# Mutating a minibinder against an outer membrane beta-barrel protein

The target is an outer membrane beta-barrel protein from Roseateles chitosanitabidus.

Target sequence: MKRLSLPLLATLALLGAAAQAQVYSDGTVGIGQVNGSCRGRTPCDASTTDARISIGYQFNERLGVELSWLDLGRVRGGDDATGMTTKFHGIAVGPAYRYPLAPKLDLNLRAGMAWNRVTDTSWKAAAPAVTLRQRSVQPYAGIGATYLVGRDFSLGLGLDLTRARIQDRTSLLRSINLVVRQDF

Starting binder sequence: DDNEKIAKEFFKVVELLPKKMEKDDDELEDKILELFEEFIEKGPTKKSFEELLEKLIEVLKSA

A model of the two together, with the target as the first chain:
């Protein structure tokens, strides 16, 4: 069973509980792309499914702070004889800004720092697979638009960016995602 | 009130997280992941949000 790849949108939609508060949660599921992660191997599959779970506290109607868990997906290069697979996870924190574009329609911005973990497994022919793990502190940013479809429940689209480092390489991770937001 | 308590807990997590995440501690990250999974499985409500914060503080302090 995949951890944290459960459909966040379906789970949030089922609950419907609403709260009048300065706190919220949002979540995403999307398609991510990881540049340069295959280290020259062919074939290279740098597209992946990703997800994010965020919780936030708003100081006022616009400005808040957000804590996020990131499942940034994985990429695979090469083949069964010689290849690699690289998984990306992260935890991020930073400011978040909600701007009202129109009635029921908000622009959401986020930025901050992410502690991104990369787990790289590589193999060659008859040799045992080698797994390396590395953390790095990287910038994190996102933009999205959400439309209020229930009393405290919104749907939208987003674009998130971050980076991750393995050994001496830094990869850019991009996500286009569907957003579900629950205000409490 | 409830919002004041939640705010204090939220900012306690924000204070602790950077300090504890600088350590190379895979078990800590796995525990944090489990807490977020529990939050989603219980359903995102104000109660489960507060429970998540309390558990995060506990895990971060013990690391």
């Amino acid at each position: 069973m995949k951890r944290l790849s459960l459909p966040l949108l379906a789970t949030l939609a089922l609950l419907g509980a609403a709260a009048q508060a300065q706190v919220y949660s949002d979540g995403t599921v999307g398609i991510g792309q990881v540049n340069g992660s295959c280290r020259g191997r062919t074939p290279c599959d740098a597209s992946t499914t990703d997800a994010r779970i965020s919780i936030g506290y708003q100081f006022n109607e616009r400005l808040g702070v957000e804590l996020s868990w990131l499942d940034l997906g994985r990429v695979r290069g090469g083949d069964d004889a010689t290849g690699m697979t690289t998984k990306f996870h992260g935890i991020a924190v930073g400011p978040a800004y909600r701007y009202p574009l129109a009635p029921k329609l908000d622009l959401n911005l986020r930025a901050g720092m992410a502690w991104n973990r990369v787990t790289d497994t590589s193999w060659k022919a008859a040799a045992p697979a080698v797994t390396l793990r590395q953390r790095s502190v990287q910038p994190y940013a996102g933009i999205g638009a959400t439309y209020l479809v229930g009393r405290d429940f919104s749907l939208g689209l987003g674009l998130d960016l971050t980076r991750a480092r393995i050994q001496d390489r830094t990869s850019l991770l991009r996500s286009i995602n569907l957003v579900v937001r629950q205000d409490f | 009130d409830d919002n004041e308590k939640i705010a204090k807990e939220f900012f306690k997590v924000v204070e602790l997280l950077p300090k504890k995440m600088e350590k190379d501690d895979d078990e800590l990250e796995d525990k944090i992941l489990e807490l977020f999974e529990e939050f989603i499985e219980k359903g995102p409500t104000k109660k489960s949000f507060e429970e998540l914060l309390e558990k995060l503080i506990e895990v971060l302090k013990s690391a």

All structures and binding effects here are predicted, not measured, and could be mistaken.

## V to K at position 14, K to R at position 42

Do these two binder mutations sacrifice predicted binding strength?

Result: Yes, a great deal of it. In the binder's first helix, K14 still meets the target's V93, but the binder shifts and its F10 loses target I55 and G56. Position 42 makes no steady contact either way. A charge against hydrophobic V93 is the likelier cause, though neither mutation is tested alone.

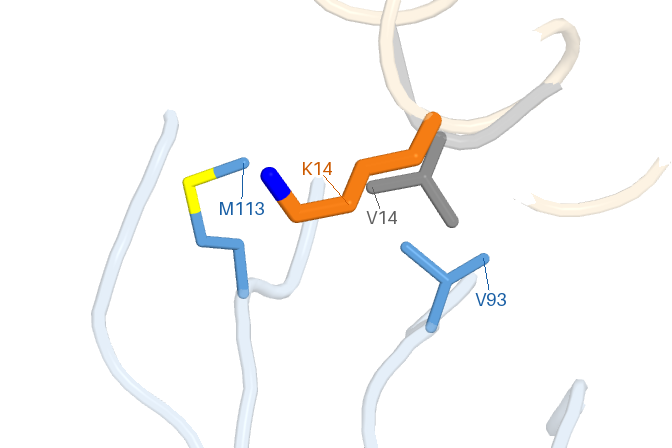
V to K at position 14 near target V93 and M113, with the old binder laid onto the new pose, the old side chain gray, the new one orange and target residues blue. Dashes in these pictures mark polar contacts in a single prediction; only those that persist from model to model count as bonds in the text.

## F to Q at position 10

Is F to Q at position 10 predicted to be a help, a hindrance, or neither?

Result: A major hindrance, and the mutant has no reliable placement on the target. In the parent, the best design so far, this first-helix ring lies across target I55, G56, Y57, V65 and E66. Glycine leaves room on a strand for a flat ring, which smaller, polar glutamine probably cannot replace.

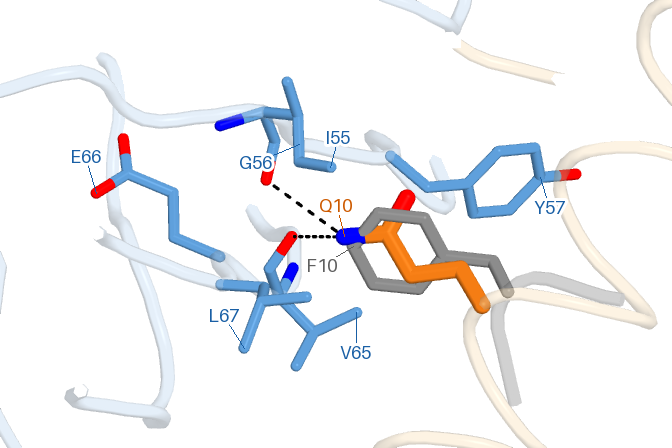
F to Q at position 10, with target I55, G56, Y57, V65, E66 and L67.

## E to D at position 34, L to R at position 53

Does this pair reduce how well the binder is expected to hold the target?

Result: Yes, the predicted hold is greatly reduced. Neither acid at binder position 34 steadily touches the target. In the third helix, L53 grazes target I55, while R53 has no lasting partner, and contacts shift elsewhere. So small a direct loss does not explain the outcome; arginine may disturb the packing between the binder's helices.

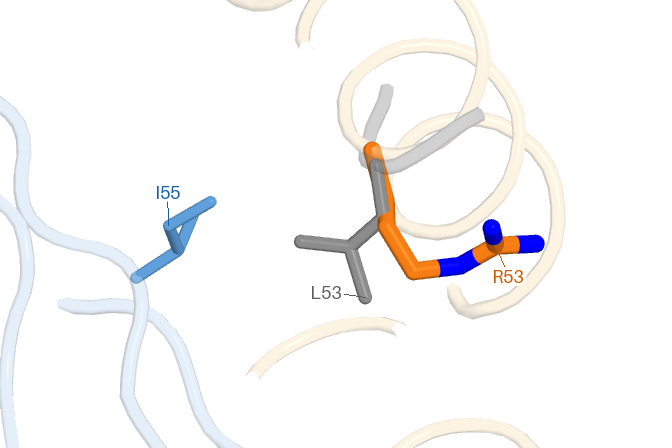
L to R at position 53, with target I55.

## E to L at position 29, F to M at position 36, P to Y at position 44

Does this triple mutant sacrifice computed binding strength?

Result: Yes, heavily, and the binder changes position. In its second helix, L29 packs against target I91, W115 and R135 but gives up glutamate's salt bridges to R117 and R135. M36 keeps only W69 of the target's I53, L67 and W69, and loop residue 44 trades target F184 for I53. Lost charge pairing and lost aromatic coverage could both contribute.

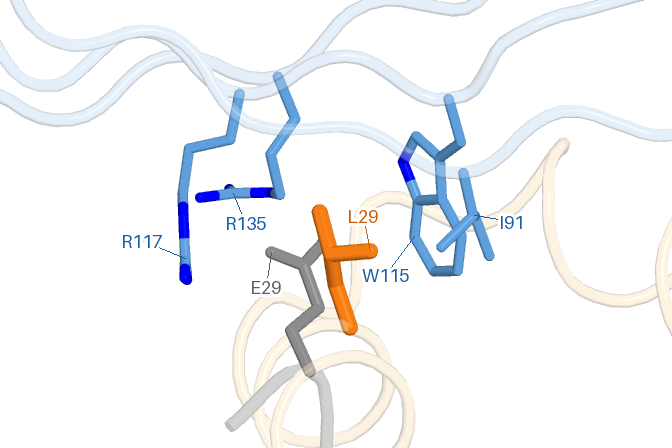
E to L at position 29, with target I91, W115, R117 and R135.

## L to M at position 33

What is the predicted verdict on L to M at position 33: help, hindrance or neither?

Result: A help, and this mutant becomes the parent. Both side chains reach from the second helix to target W69, so no new partner explains the gain. Unbranched, flexible methionine may settle more comfortably against the tryptophan ring.

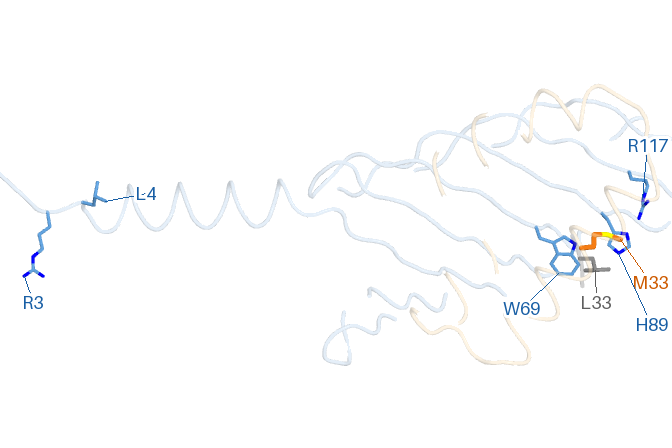
L to M at position 33, with target R3, L4, W69, H89 and R117.

## F to Y at position 11, E to D at position 37

Do these mutations loosen the binder's modelled hold?

Result: Yes, severely, and no trustworthy pose emerges. In the parent, F11 packs against target Y57 and F59, while E37 only brushes target W69. Tyrosine's hydroxyl may be awkward among these rings, or aspartate, a poorer helix former, may unsettle the second helix. The pair cannot separate these explanations.

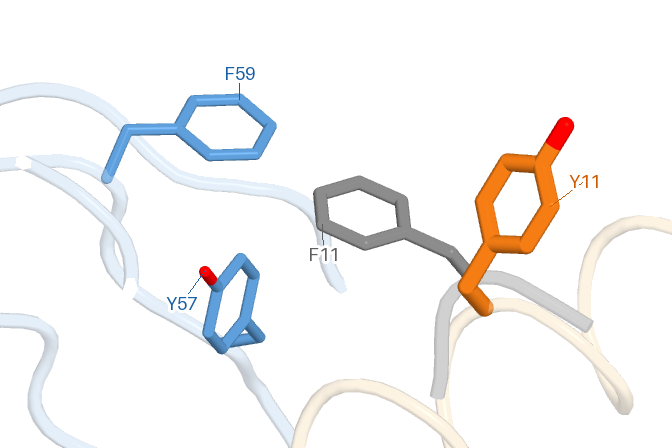
F to Y at position 11, with target Y57 and F59.

## A to L at position 7

Does A to L at position 7 sacrifice predicted strength?

Result: Yes, a large amount, and the binder can no longer be placed with confidence. The parent's A7 sits in the first helix against target Y57. Leucine is also hydrophobic, but its branched shape may fit poorly against that ring.

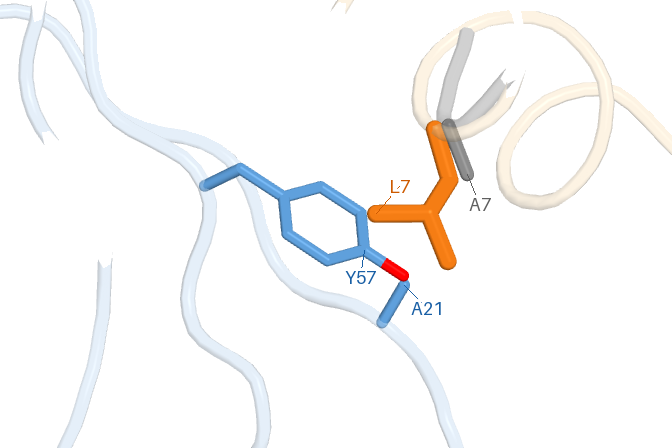
L replacing A at position 7, with the mutant laid onto the parent's pose near target A21 and Y57.

## N to E at position 3, A to R at position 7, P to F at position 18

Are these first-helix mutations expected to help, hinder, or do neither?

Result: They are predicted to help, and all pass into the new parent. P18 touched only target W115, whereas F18 covers V93, M113 and W115, and binder L17 now reaches W115 too. R7 keeps the contact with target Y57, so that position can take a long side chain, and position 3 stays marginal. The broader hydrophobic packing and removal of a helix proline are plausible causes, but the credit belongs to the set.

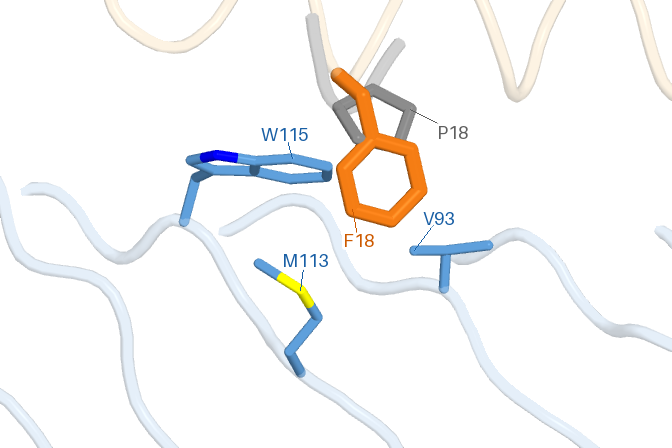
P to F at position 18, with target V93, M113 and W115.

## R to E at position 7, V to F at position 13, F to W at position 36

Does this combination reduce the predicted hold on the target?

Result: Yes, sharply, leaving no dependable pose. In the parent, R7 lies on target Y57, V13 skims L67, and F36 packs against I53, I55 and W69. Glutamate may suit the tyrosine ring less well than arginine, and either enlarged side chain could crowd the interface.

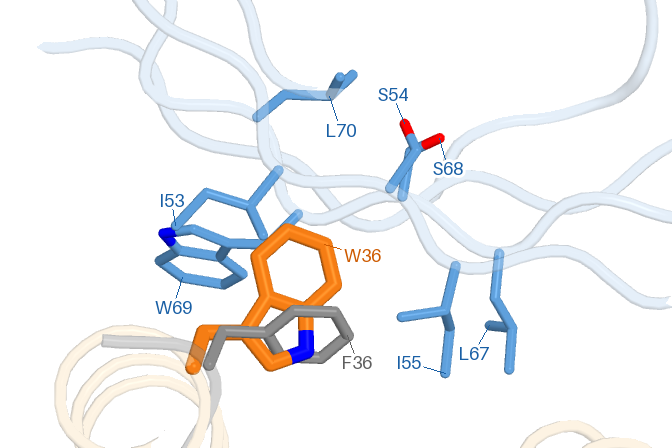
W replacing F at position 36, with the mutant laid onto the parent's pose near target I53, I55, L67 and W69.

## F to V at position 10, D to W at position 30

Is computed binding strength sacrificed in this mutant?

Result: Yes, much of it. V10 retains target Y57 but loses I55, G56 and V65, and W30 forfeits the salt bridge to target R117 without finding another partner. The binder shifts, weakening other first-helix packing. Together with the glutamine mutant, this suggests that position 10 needs a broad ring, though the lost charge may also matter.

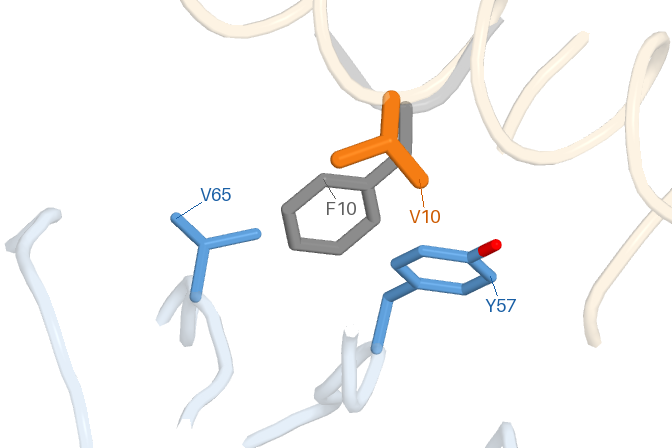
F to V at position 10, with the old binder laid onto the new pose near target Y57 and V65.

## K to Q at position 46, F to L at position 49

How do the predictions judge this pair: help, hindrance or neither?

Result: A serious hindrance. In the third helix, K46 rests on target F184, which Q46 scarcely reaches. L49 keeps target I55 and F184 but loses V23. Both side chains shrink, probably leaving this end of the interface underfilled.

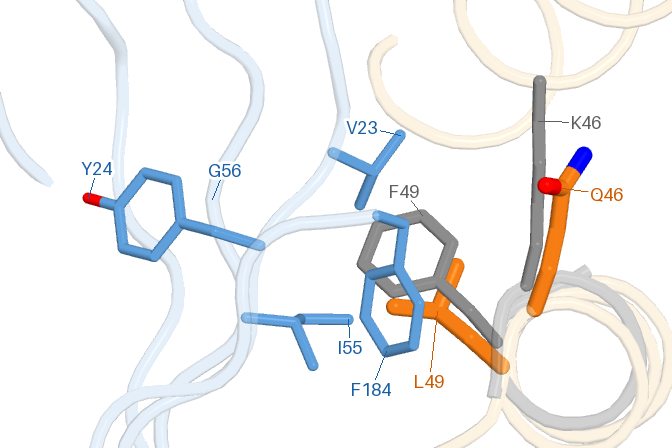
F to L at position 49 and K to Q at position 46, with target V23, Y24, I55, G56 and F184.

## L to R at position 17, E to R at position 37, L to Y at position 52

Do these mutations weaken the binder's expected hold?

Result: Yes, drastically, and the mutant's placement is uncertain. The parent's L17 nestles among target L67, I91 and W115, its L52 packs on I55, and its E37 just brushes I53. Burying arginine in the hydrophobic patch at position 17 looks costly, but the other mutations may share responsibility.

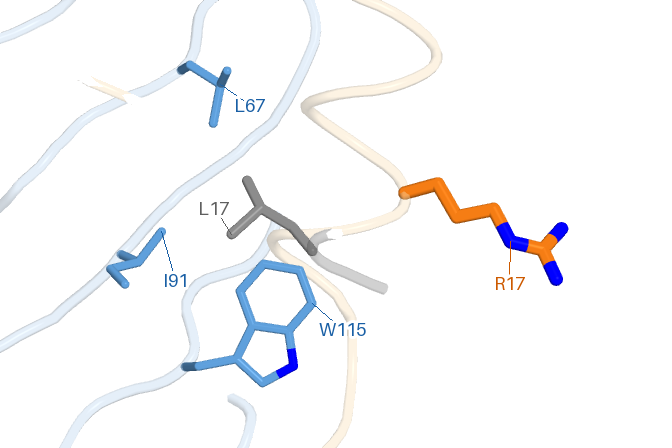
R replacing L at position 17, with the mutant laid onto the parent's pose near target L67, I91 and W115.

## M to Q at position 33, F to Y at position 49

Does this double mutant sacrifice predicted binding strength?

Result: No, predicted strength improves, and it becomes the parent. Y49 keeps phenylalanine's packing on target V23, I55 and F184 and adds a hydrogen bond to the backbone of G56. Q33, unbranched like methionine, still lies on target W69. Elsewhere, binder F10 gains target E66 while F18 loses V93. The hydrogen bond is an appealing explanation, though it is not isolated.

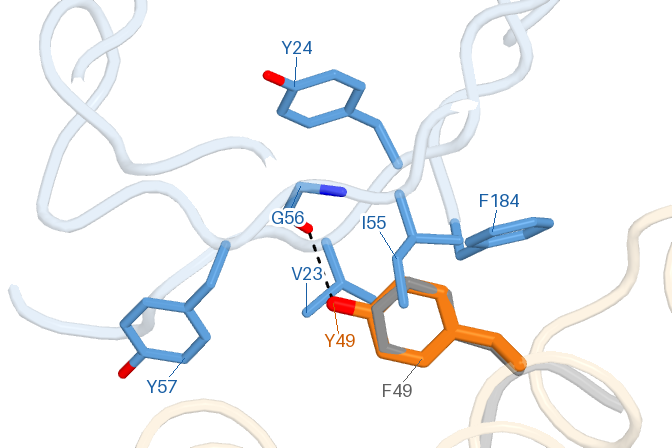
F to Y at position 49, with target V23, Y24, I55, G56, Y57 and F184.

## T to S at position 45, K to R at position 46, S to A at position 62

Are these mutations a predicted help, a hindrance, or neither?

Result: Neither, really, so the parent stays. R46 rests on target F184 as lysine does, probably because both offer a long stem. Loop residue 45 still only grazes F184, and position 62 has no steady target contact.

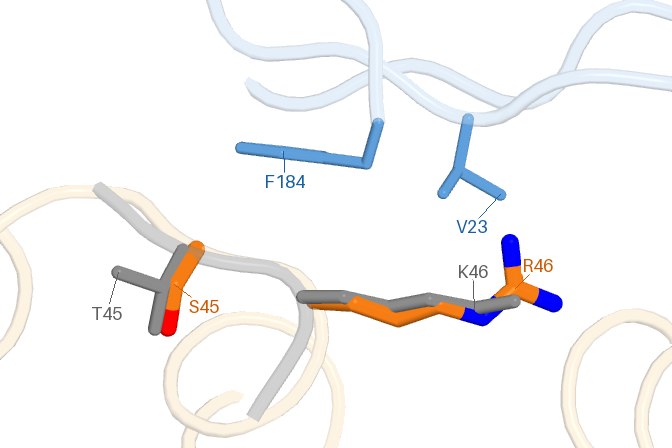
K to R at position 46 and T to S at position 45, with target V23 and F184.

## E to M at position 3

Does E to M at position 3 reduce the modelled hold?

Result: No, it is about the same, and the mutation is not kept. E3 lightly touches target Q20 and A21, whereas M3 packs on A21, Q22 and Y57. Extra contact at the tip of the helix, largely with a target loop, seems to be worth little.

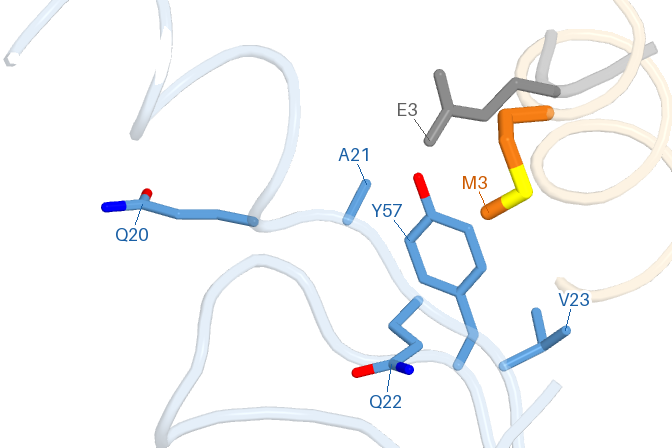
E to M at position 3, with target Q20, A21, Q22, V23 and Y57.

## K to Y at position 46

Does K to Y at position 46 sacrifice computed strength?

Result: No, predicted strength is roughly preserved, and the parent is unchanged. Y46 keeps target F184 and adds V23. A ring apparently serves no better here than the long stem of lysine or arginine.

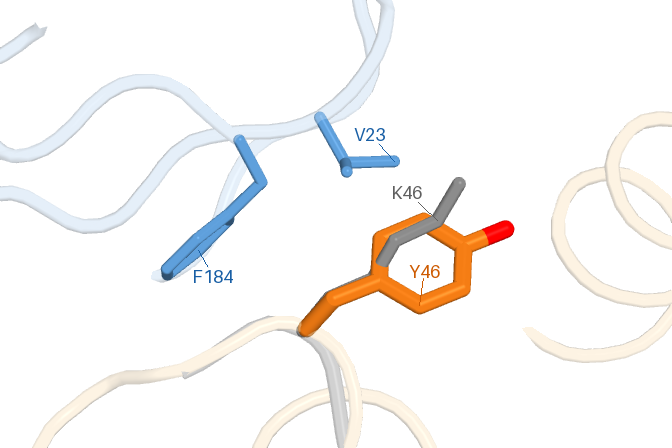
K to Y at position 46, with target V23 and F184.

## The final design and what the target wants

The best design carries E3, R7, F18, Q33 and Y49. It is predicted to bind far better than the start, with a confidently modelled interface.

Final binder sequence: DDEEKIRKEFFKVVELLFKKMEKDDDELEDKIQELFEEFIEKGPTKKSYEELLEKLIEVLKSA

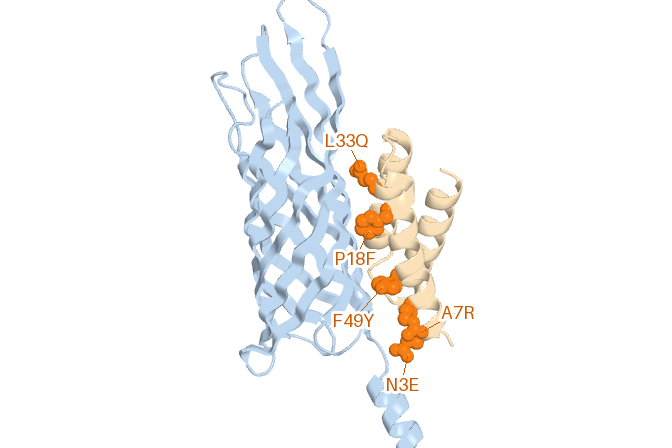
The final complex, with the target pale blue, the binder pale orange and side chains that differ from the start as orange spheres.

The predictions favor a broad hydrophobic face against the barrel's strands. The clearest requirement is binder F10, over target I55, G56 and Y57. Evidence from combined mutations supports F11 by target Y57 and F59, V14 on V93, L17 among L67, I91 and W115, F18 on M113 and W115, and F36 across I53, L67 and W69.

Polar groups are favored where they have partners. Binder Y49 packs on target V23, I55 and F184 while bonding to the G56 backbone, and binder D24, D26, E29 and D30 pair with the target's R117, R133 and R135 cluster. Unbranched M or Q suits position 33 on target W69, and A or R suits position 7 on Y57. Position 3 accepts E or M, and position 46 accepts K, R or Y.

The predictions argue against leucine at position 7 and, less directly, against charges at 14, 17 or 53, smaller side chains at 10, 36 or 49, and loss of the salt bridges. More contact alone does not guarantee better predicted binding.